# Fitting a minibinder to a prolyl 4-hydroxylase domain protein

A leucine on a helix near the target's N-terminus offered a hydrophobic foothold in a site edged with charged side chains. The target was a Pseudomonadota protein containing a prolyl 4-hydroxylase alpha subunit Fe(2+) 2OG dioxygenase domain. All structures and outcomes here were predicted, and none rests on a binding measurement.

Target sequence: METAQRPFLTSLLGAEIREFPYRHWLLDHCLSEDVIDAIINLPIVPAHIGDTKGKRDTHNKTRVLFSEANRRQYKVMDDLAWAFQSQETVDALKGATGAVLSDTSLRIEYCQDTDGFWLEPHTDIGVKRLTLLIYLNRGLEGGDWGTDMYADANTHVGRAPAGFNSGFIFVPSDKTWHGFEKRPINGVRKSLIINYVTQDWRSREELSFPDAAVQ

Starting minibinder, 73 residues: MYVLTPEQEEELGRAFRKAKREAKNPRDAFRRRMSILARFKRRNPEFLKGLPPEIKEKIIEELERKYFGNLRR

Predicted starting complex, target first:
Amino acid sequence: METAQRPFLTSLLGAEIREFPYRHWLLDHCLSEDVIDAIINLPIVPAHIGDTKGKRDTHNKTRVLFSEANRRQYKVMDDLAWAFQSQETVDALKGATGAVLSDTSLRIEYCQDTDGFWLEPHTDIGVKRLTLLIYLNRGLEGGDWGTDMYADANTHVGRAPAGFNSGFIFVPSDKTWHGFEKRPINGVRKSLIINYVTQDWRSREELSFPDAAVQ
Amino acid sequence: MYVLTPEQEEELGRAFRKAKREAKNPRDAFRRRMSILARFKRRNPEFLKGLPPEIKEKIIEELERKYFGNLRR
Repeated sequence: METAQRPFLTSLLGAEIREFPYRHWLLDHCLSEDVIDAIINLPIVPAHIGDTKGKRDTHNKTRVLFSEANRRQYKVMDDLAWAFQSQETVDALKGATGAVLSDTSLRIEYCQDTDGFWLEPHTDIGVKRLTLLIYLNRGLEGGDWGTDMYADANTHVGRAPAGFNSGFIFVPSDKTWHGFEKRPINGVRKSLIINYVTQDWRSREELSFPDAAVQ
Repeated sequence: MYVLTPEQEEELGRAFRKAKREAKNPRDAFRRRMSILARFKRRNPEFLKGLPPEIKEKIIEELERKYFGNLRR
């Protein structure tokens, strides 16, 4: 459905490019507010997250994937999945970022992070060819919940802006150190994470279109 | 009205005219326009830089209309 596609493509064309600590793109107005409202009003209760110990175990039941099953159940998930599967969106991402996306698969997750969530610095090199986060919180606390950026594994240098409907893109490399620095989460941190992953992604049931790579 | 350099106008104009001639249908035309604009932004990093989001959106719409014709109005 093109309702989700047009706002994103426009936001991507207007992206602000940053080079430090590594090249990334900052977007505004990524999705229509109706689409965001449909996501955040899904009847999906945030799970209690114990201390994650900074590990990527967050792929467990605390995240909601835009899988085939969930796309059948929730129209907004299906609409967004098609918008990001479309050749128009993939071509725009290639053109804007230089990412190598041909023969990759779309993976979208809706994140409702609660107190105890944190993630030590990591790069995502290997299986992810593009990472996009869209921040969904309205209100004052959302600004402090942006992705942390590091110059290397040990050197915190910044935090992505996380205002409502803003976006953050990077192309994973050996330089793209990011995470979520350990700090209290008073409420629910809501975001979408959109990845294009290589065919080495093992959990095929998580993919929006397990049998159809983008080109 | 956003002002492009003569070189930028030539680049966009040439690309959009080619896309308009070669597009097979409205969806293909949309895909080609978005690809052209994305490539243009990459080649011209200052394009739209620092403008309010609403103004960026308006400029993109105006450029599409100018070089490809009225597609949504």

That leucine, target Leu13, lay against binder Met34 and Leu37 from helix 2 and Ile60 from helix 3. Around them, binder Arg31, Lys56 and Glu64 formed salt bridges with target Asp91, Glu16 and Arg6, respectively. Each trial edited the best binder so far, called the baseline, and only edits that improved on it were kept.

## Trial 1: F30Q + R42Q

F30Q + R42Q, both in helix 2, ranked worse than the starting design. Binder Phe30 had rested against target Leu9 and Glu88, while binder Arg42 only grazed Gly95 and Ala96. The variant could not be placed reliably. Losing the aromatic ring was a plausible cause, though the edits were not separated.

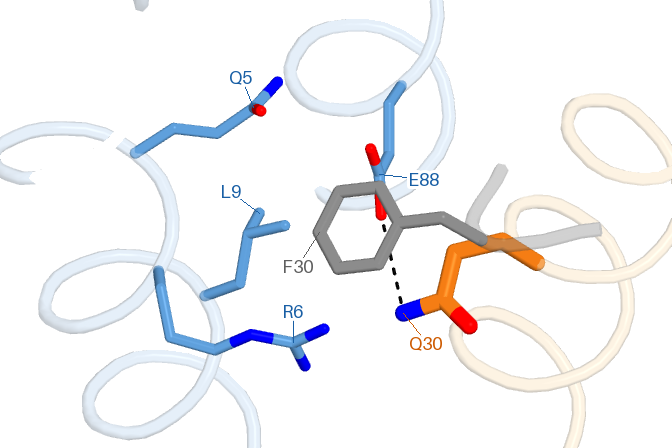
F30Q, with the old side chain gray, the new one orange, and target Gln5, Arg6, Leu9 and Glu88 blue. Throughout, dashed lines are the polar contacts of just the one model drawn; the text counts only contacts that most of the models share.

## Trial 2: E57Q

E57Q, in helix 3, ranked worse. Binder Glu57 had touched target Thr10 and hydrogen-bonded to His29, and the variant's placement was uncertain. Glutamine has nearly the same shape, which suggested that the negative charge mattered.

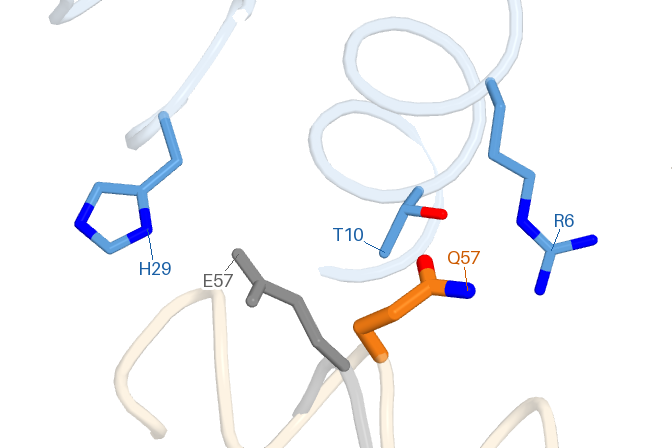
E57Q laid onto the baseline pose, near target Arg6, Thr10 and His29.

## Trial 3: L48D + I60V

With L48D + I60V, the design ranked worse. Binder loop residue Leu48 had skimmed target Leu13, Gly14 and Glu16, while binder Ile60 leaned on Thr10 and Leu13. No dependable complex emerged. Either edit might have thinned the nonpolar cover around target Leu13.

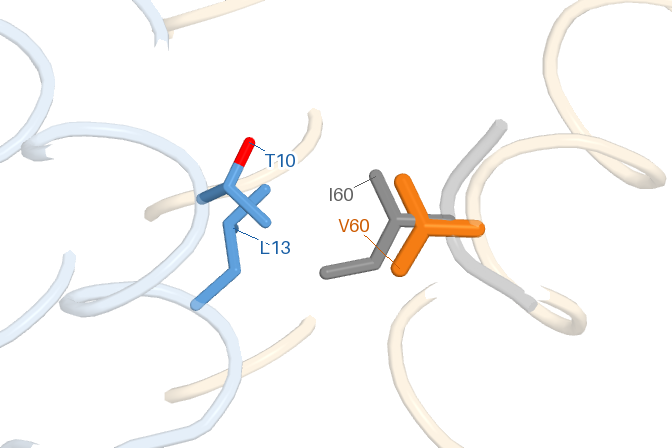
I60V laid onto the baseline pose, beside target Thr10 and Leu13.

## Trial 4: R31T

The helix 2 edit R31T ranked worse. Binder Arg31 had formed a salt bridge with target Asp91, which short, neutral threonine cannot reproduce. That loss may explain why the variant found no clear position.

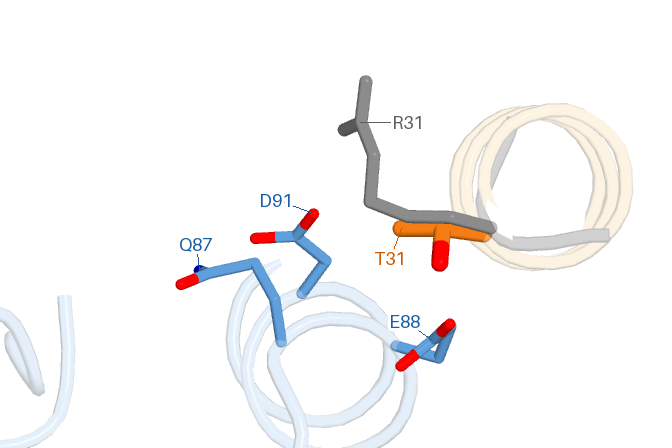
R31T laid onto the baseline pose, near target Gln87, Glu88 and Asp91.

## Trial 5: K41V + E57S

Combining K41V + E57S gave a worse ranking. Binder Lys41, in helix 2, had hydrogen-bonded to the backbone of target Ala15, something valine's side chain cannot do. Serine removed the binder carboxylate that had met target His29. The new complex was uncertain, and either loss could have contributed.

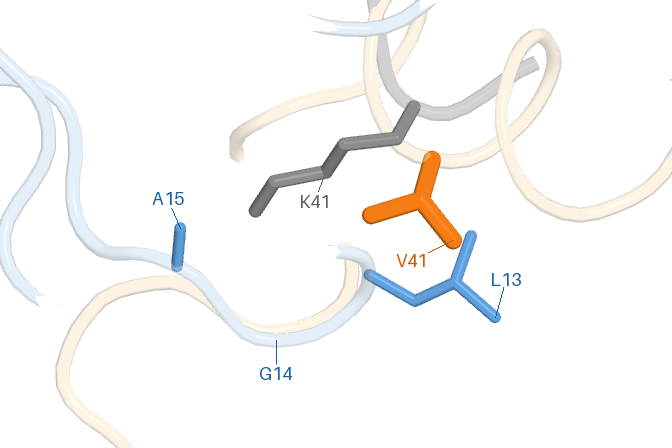
K41V laid onto the baseline pose, beside target Leu13, Gly14 and Ala15.

## Trial 6: K56R

K56R, in helix 3, ranked far better and became the baseline. The lysine had hydrogen-bonded to the backbone of target Gly14 and paired with Glu16. Arginine stayed against Gly14 but traded those polar links for a salt bridge with target Asp28, perhaps because its longer, broader tip suited that carboxylate.

Elsewhere, binder Arg39, Lys41 and Arg42 gained contact with target Gly95, Leu13 and Ala96, respectively, while binder Glu57 left Thr10. Closer seating of helix 2 may therefore have supplied part of the gain.

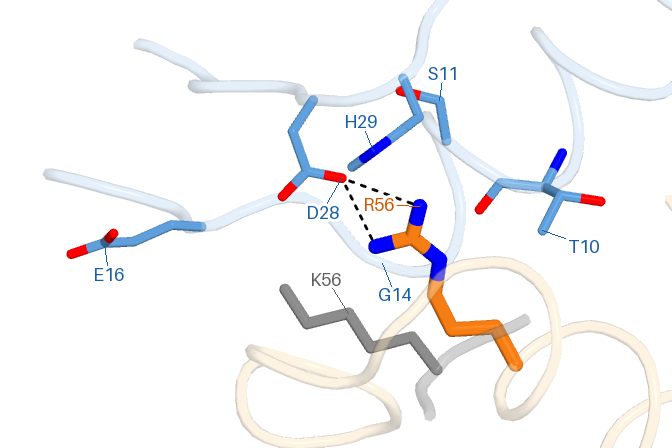
K56R among target Thr10, Ser11, Gly14, Glu16, Asp28 and His29.

## Trial 7: L37E + P53E

L37E + P53E ranked far worse than the new baseline. Binder Leu37 had covered target Leu13, and binder Pro53, in helix 3, had met His29. The variant lacked a trustworthy placement. Burying a carboxylate against leucine was probably costly, although the proline edit could also have hurt.

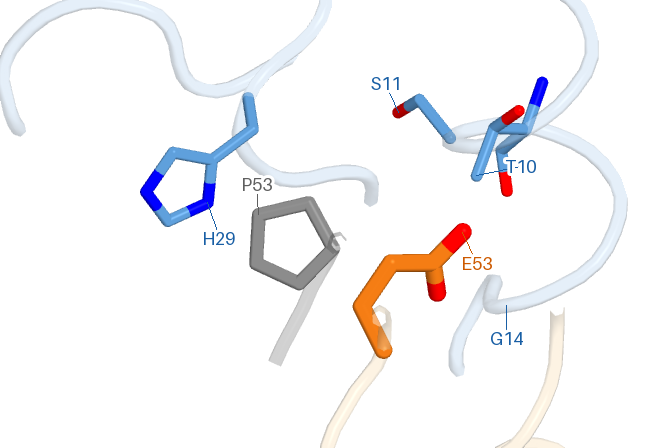
P53E laid onto the baseline pose, near target Thr10, Ser11, Gly14 and His29.

## Trial 8: L37V

On its own, L37V ranked far worse. Valine still reached target Leu13, as leucine had, but the binder adopted a different pose. Hydrophobicity alone seemed insufficient: valine is shorter, branches closer to the backbone and is less comfortable in a helix.

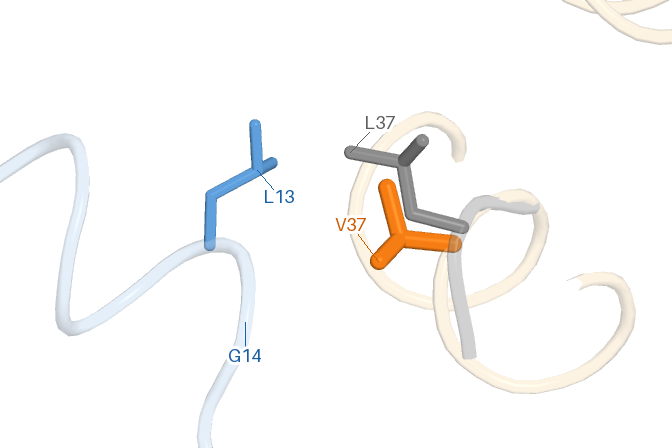
L37V beside target Leu13 and Gly14, with the old binder laid onto the new pose.

## Trial 9: M34F + K49V

M34F + K49V ranked better, and both edits joined K56R in the baseline. Binder Met34 had by then contacted only target Leu9, whereas phenylalanine spread across Leu9, Thr10 and Leu13. In the binder loop, Lys49 had lain against target Glu16, while valine merely brushed that area.

Binder Arg33 replaced Arg27 as the salt-bridge partner of target Glu88, though it also approached the like-charged Arg6. Binder Ser35 met target Asp91, and binder Phe30 left Leu9. The new ring's wider coverage was an appealing explanation, but neither edit was tested alone.

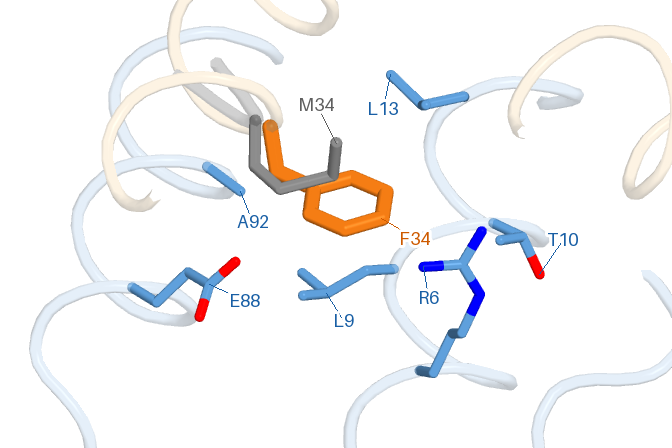
M34F among target Arg6, Leu9, Thr10, Leu13, Glu88 and Ala92.

## Trial 10: P53Y

P53Y ranked about the same and was not kept. Tyrosine retained proline's contact with target His29 and added Pro7 and Thr10. Binder Glu57 gained a hydrogen bond to target Thr10, but binder Phe34 and Arg56 lost their hold on that residue. Gains and losses apparently cancelled.

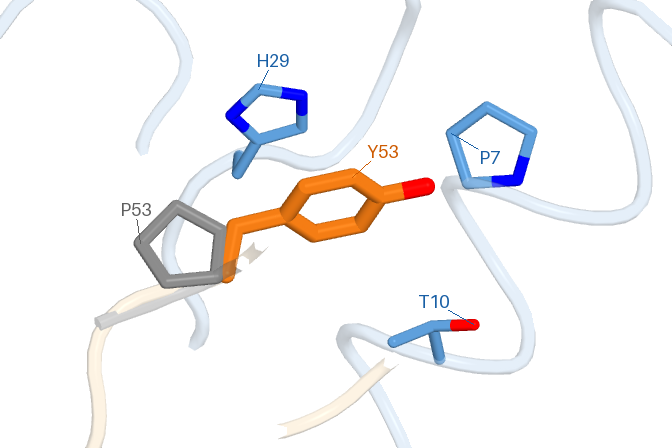
P53Y beside target Pro7, Thr10 and His29.

## Trial 11: R42A

R42A left the ranking essentially unchanged, so the baseline stood. Binder Arg42 had touched target Ala96 while sitting near the positive Arg23. Alanine only just reached target Gly95 and Ala96. Relief from repulsion may have offset the lost packing, or the position simply mattered little.

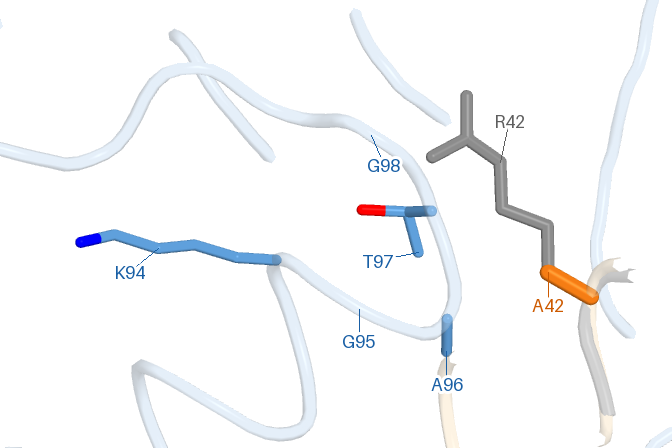
R42A near target Lys94, Gly95, Ala96, Thr97 and Gly98.

## Trial 12: L48S + E57W

The pair L48S + E57W ranked worse. At binder position 48, packing against target Leu13 gave way to a hydrogen bond with Glu16. Binder Glu57 had been paired with target Arg6; tryptophan instead lay across Pro7, Thr10, Ser11 and His29, hydrogen-bonding to Ser11 and the Pro7 backbone. The pose changed, and the new contacts seemingly did not repay the losses.

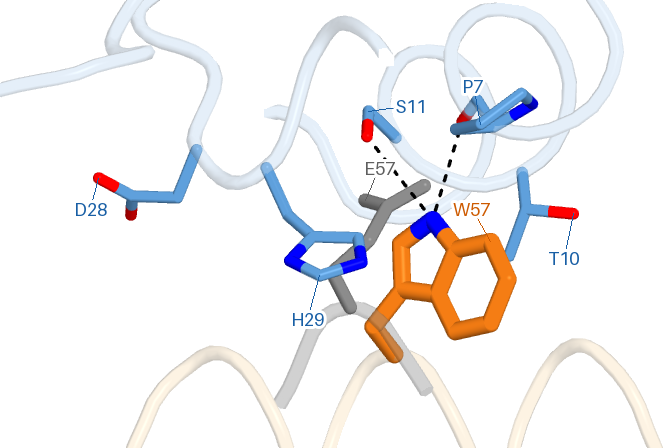
E57W near target Pro7, Thr10, Ser11, Asp28 and His29, with the old binder laid onto the new pose.

## Trial 13: L48F + E57M

L48F + E57M ranked far worse. Methionine could not preserve binder Glu57's salt bridge to target Arg6, and phenylalanine may have fitted poorly where binder Leu48 had met Leu13. Without a reliable model of the complex, both explanations remained tentative.

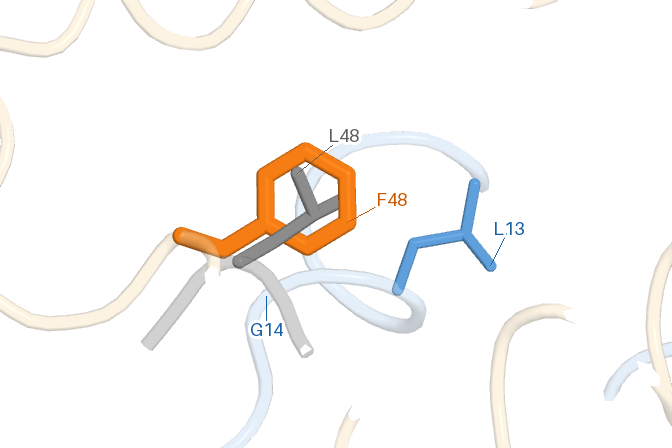
L48F beside target Leu13 and Gly14.

## Trial 14: L37M + I60E

A design carrying L37M + I60E ranked far worse. Both original side chains had pressed against target Leu13, with binder Ile60 also meeting Thr10. The prediction settled on no clear arrangement. A charge in this nonpolar cluster seemed the likelier problem, but methionine's different shape could have contributed.

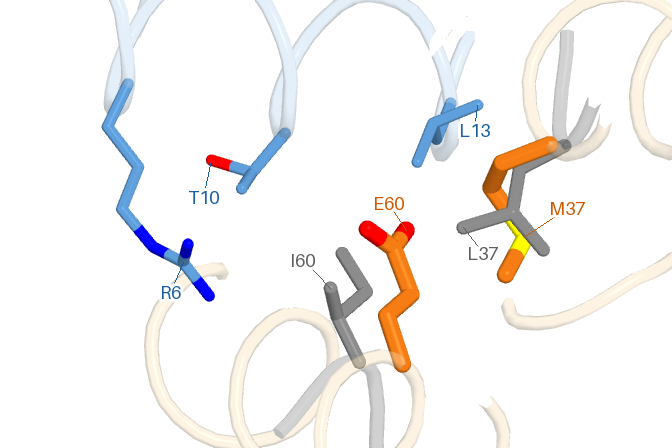
L37M + I60E laid onto the baseline pose, near target Arg6, Thr10 and Leu13.

## Trial 15: F34R + R56Y

F34R + R56Y ranked far worse, and its docking was uncertain. The first edit put a charge where binder Phe34 had covered target Leu9, Thr10 and Leu13. The second removed binder Arg56, which had paired with target Asp28 and hydrogen-bonded to the Thr10 and Asp28 backbones. Either change might have sufficed.

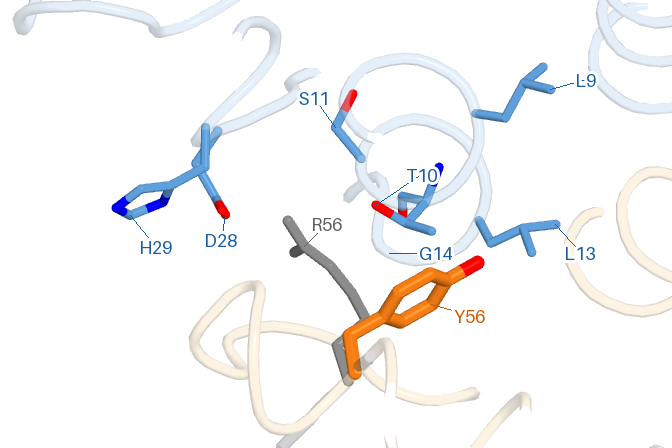
R56Y laid onto the baseline pose, among target Leu9, Thr10, Ser11, Leu13, Gly14, Asp28 and His29.

## Trial 16: F34A + F47L

With F34A + F47L, the binder ranked far worse and could not be positioned with confidence. Alanine was presumably too small to replace the ring over target Leu9, Thr10 and Leu13. Binder loop residue Phe47 had only grazed target Leu13 and Gly14, but its share of the effect was unresolved.

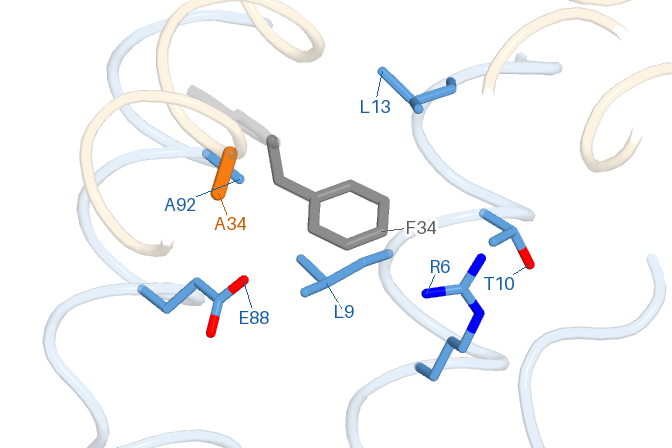
F34A laid onto the baseline pose, among target Arg6, Leu9, Thr10, Leu13, Glu88 and Ala92.

## Trial 17: V49T

V49T ranked about level with the baseline and was not carried forward. Where valine had scarcely met the target, threonine hydrogen-bonded to its Ala15 backbone and rested on Glu16. Binder Lys41 gained target Ile17, binder Arg56 moved its packing from Thr10 to Ser11, and binder Arg42 left Ala96. The exchange appeared roughly even.

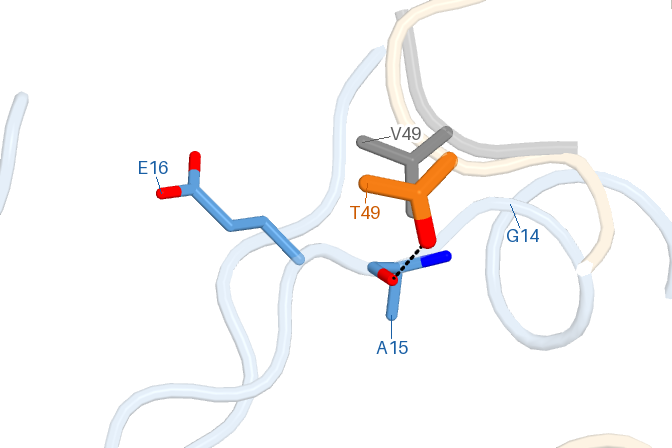
V49T beside target Gly14, Ala15 and Glu16.

## Trial 18: F47R

The loop edit F47R ranked far worse. Phenylalanine had lightly touched target Leu13 and Gly14, and arginine made no lasting target contact. The pose shifted: binder Phe34 left target Leu9, and binder Arg33 moved away from Glu88 and Arg6. Binder Arg27 met target Gln87 and paired with Asp91, near the like-charged Lys94.

Direct contacts at position 47 did not explain so large a drop. The ring may have supported the binder's own fold.

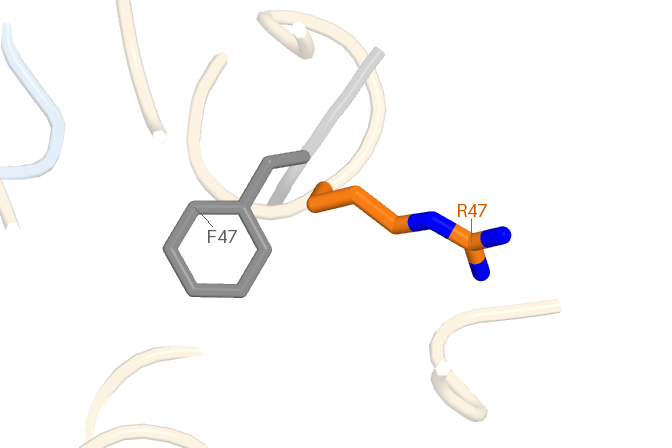
F47R with the old binder laid onto the new pose and no target residue close enough to draw.

## What the target wanted from a binder

The best design overall, from trial 9, carried M34F + K49V + K56R. It ranked far better than the start and had a confidently predicted interface.

Final sequence: MYVLTPEQEEELGRAFRKAKREAKNPRDAFRRRFSILARFKRRNPEFLVGLPPEIREKIIEELERKYFGNLRR

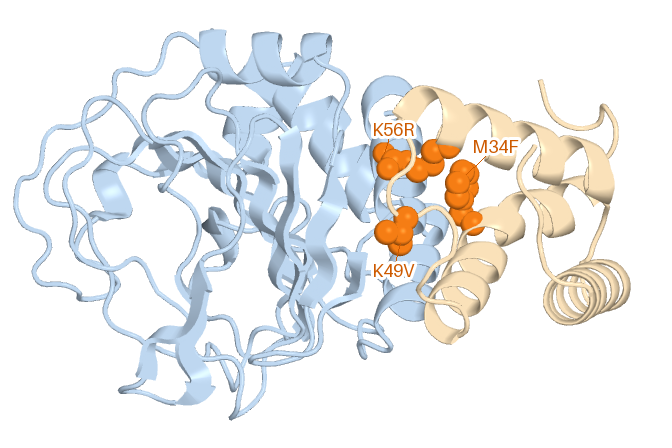
The final complex, with the target pale blue, the binder pale orange and the side chains of M34F + K49V + K56R as orange spheres.

The predictions favored a hydrophobic cluster around target Leu13 and neighbouring Leu9 and Thr10. The binder supplied it with phenylalanine at 34, leucines at 37 and 48, and isoleucine at 60. The evidence was most direct for Leu37, since the others changed only in pairs.

Around that cluster, they favored long, charged side chains. Binder Arg56, facing target Asp28, brought the clearest gain. Binder Glu57 and the untested Glu64 paired with target Arg6, and binder Lys41 reached the target backbone at Leu13 and Ala15. Binder Arg31 was preferred to threonine in the starting design. There was more freedom at binder positions 42, 49 and 53, which accepted alanine, threonine and tyrosine, respectively.

The predictions disfavored designs that shrank the hydrophobic cluster, put charges into it or removed the charge of binder Glu57. They also favored keeping binder Phe47, despite its slight contact with the target.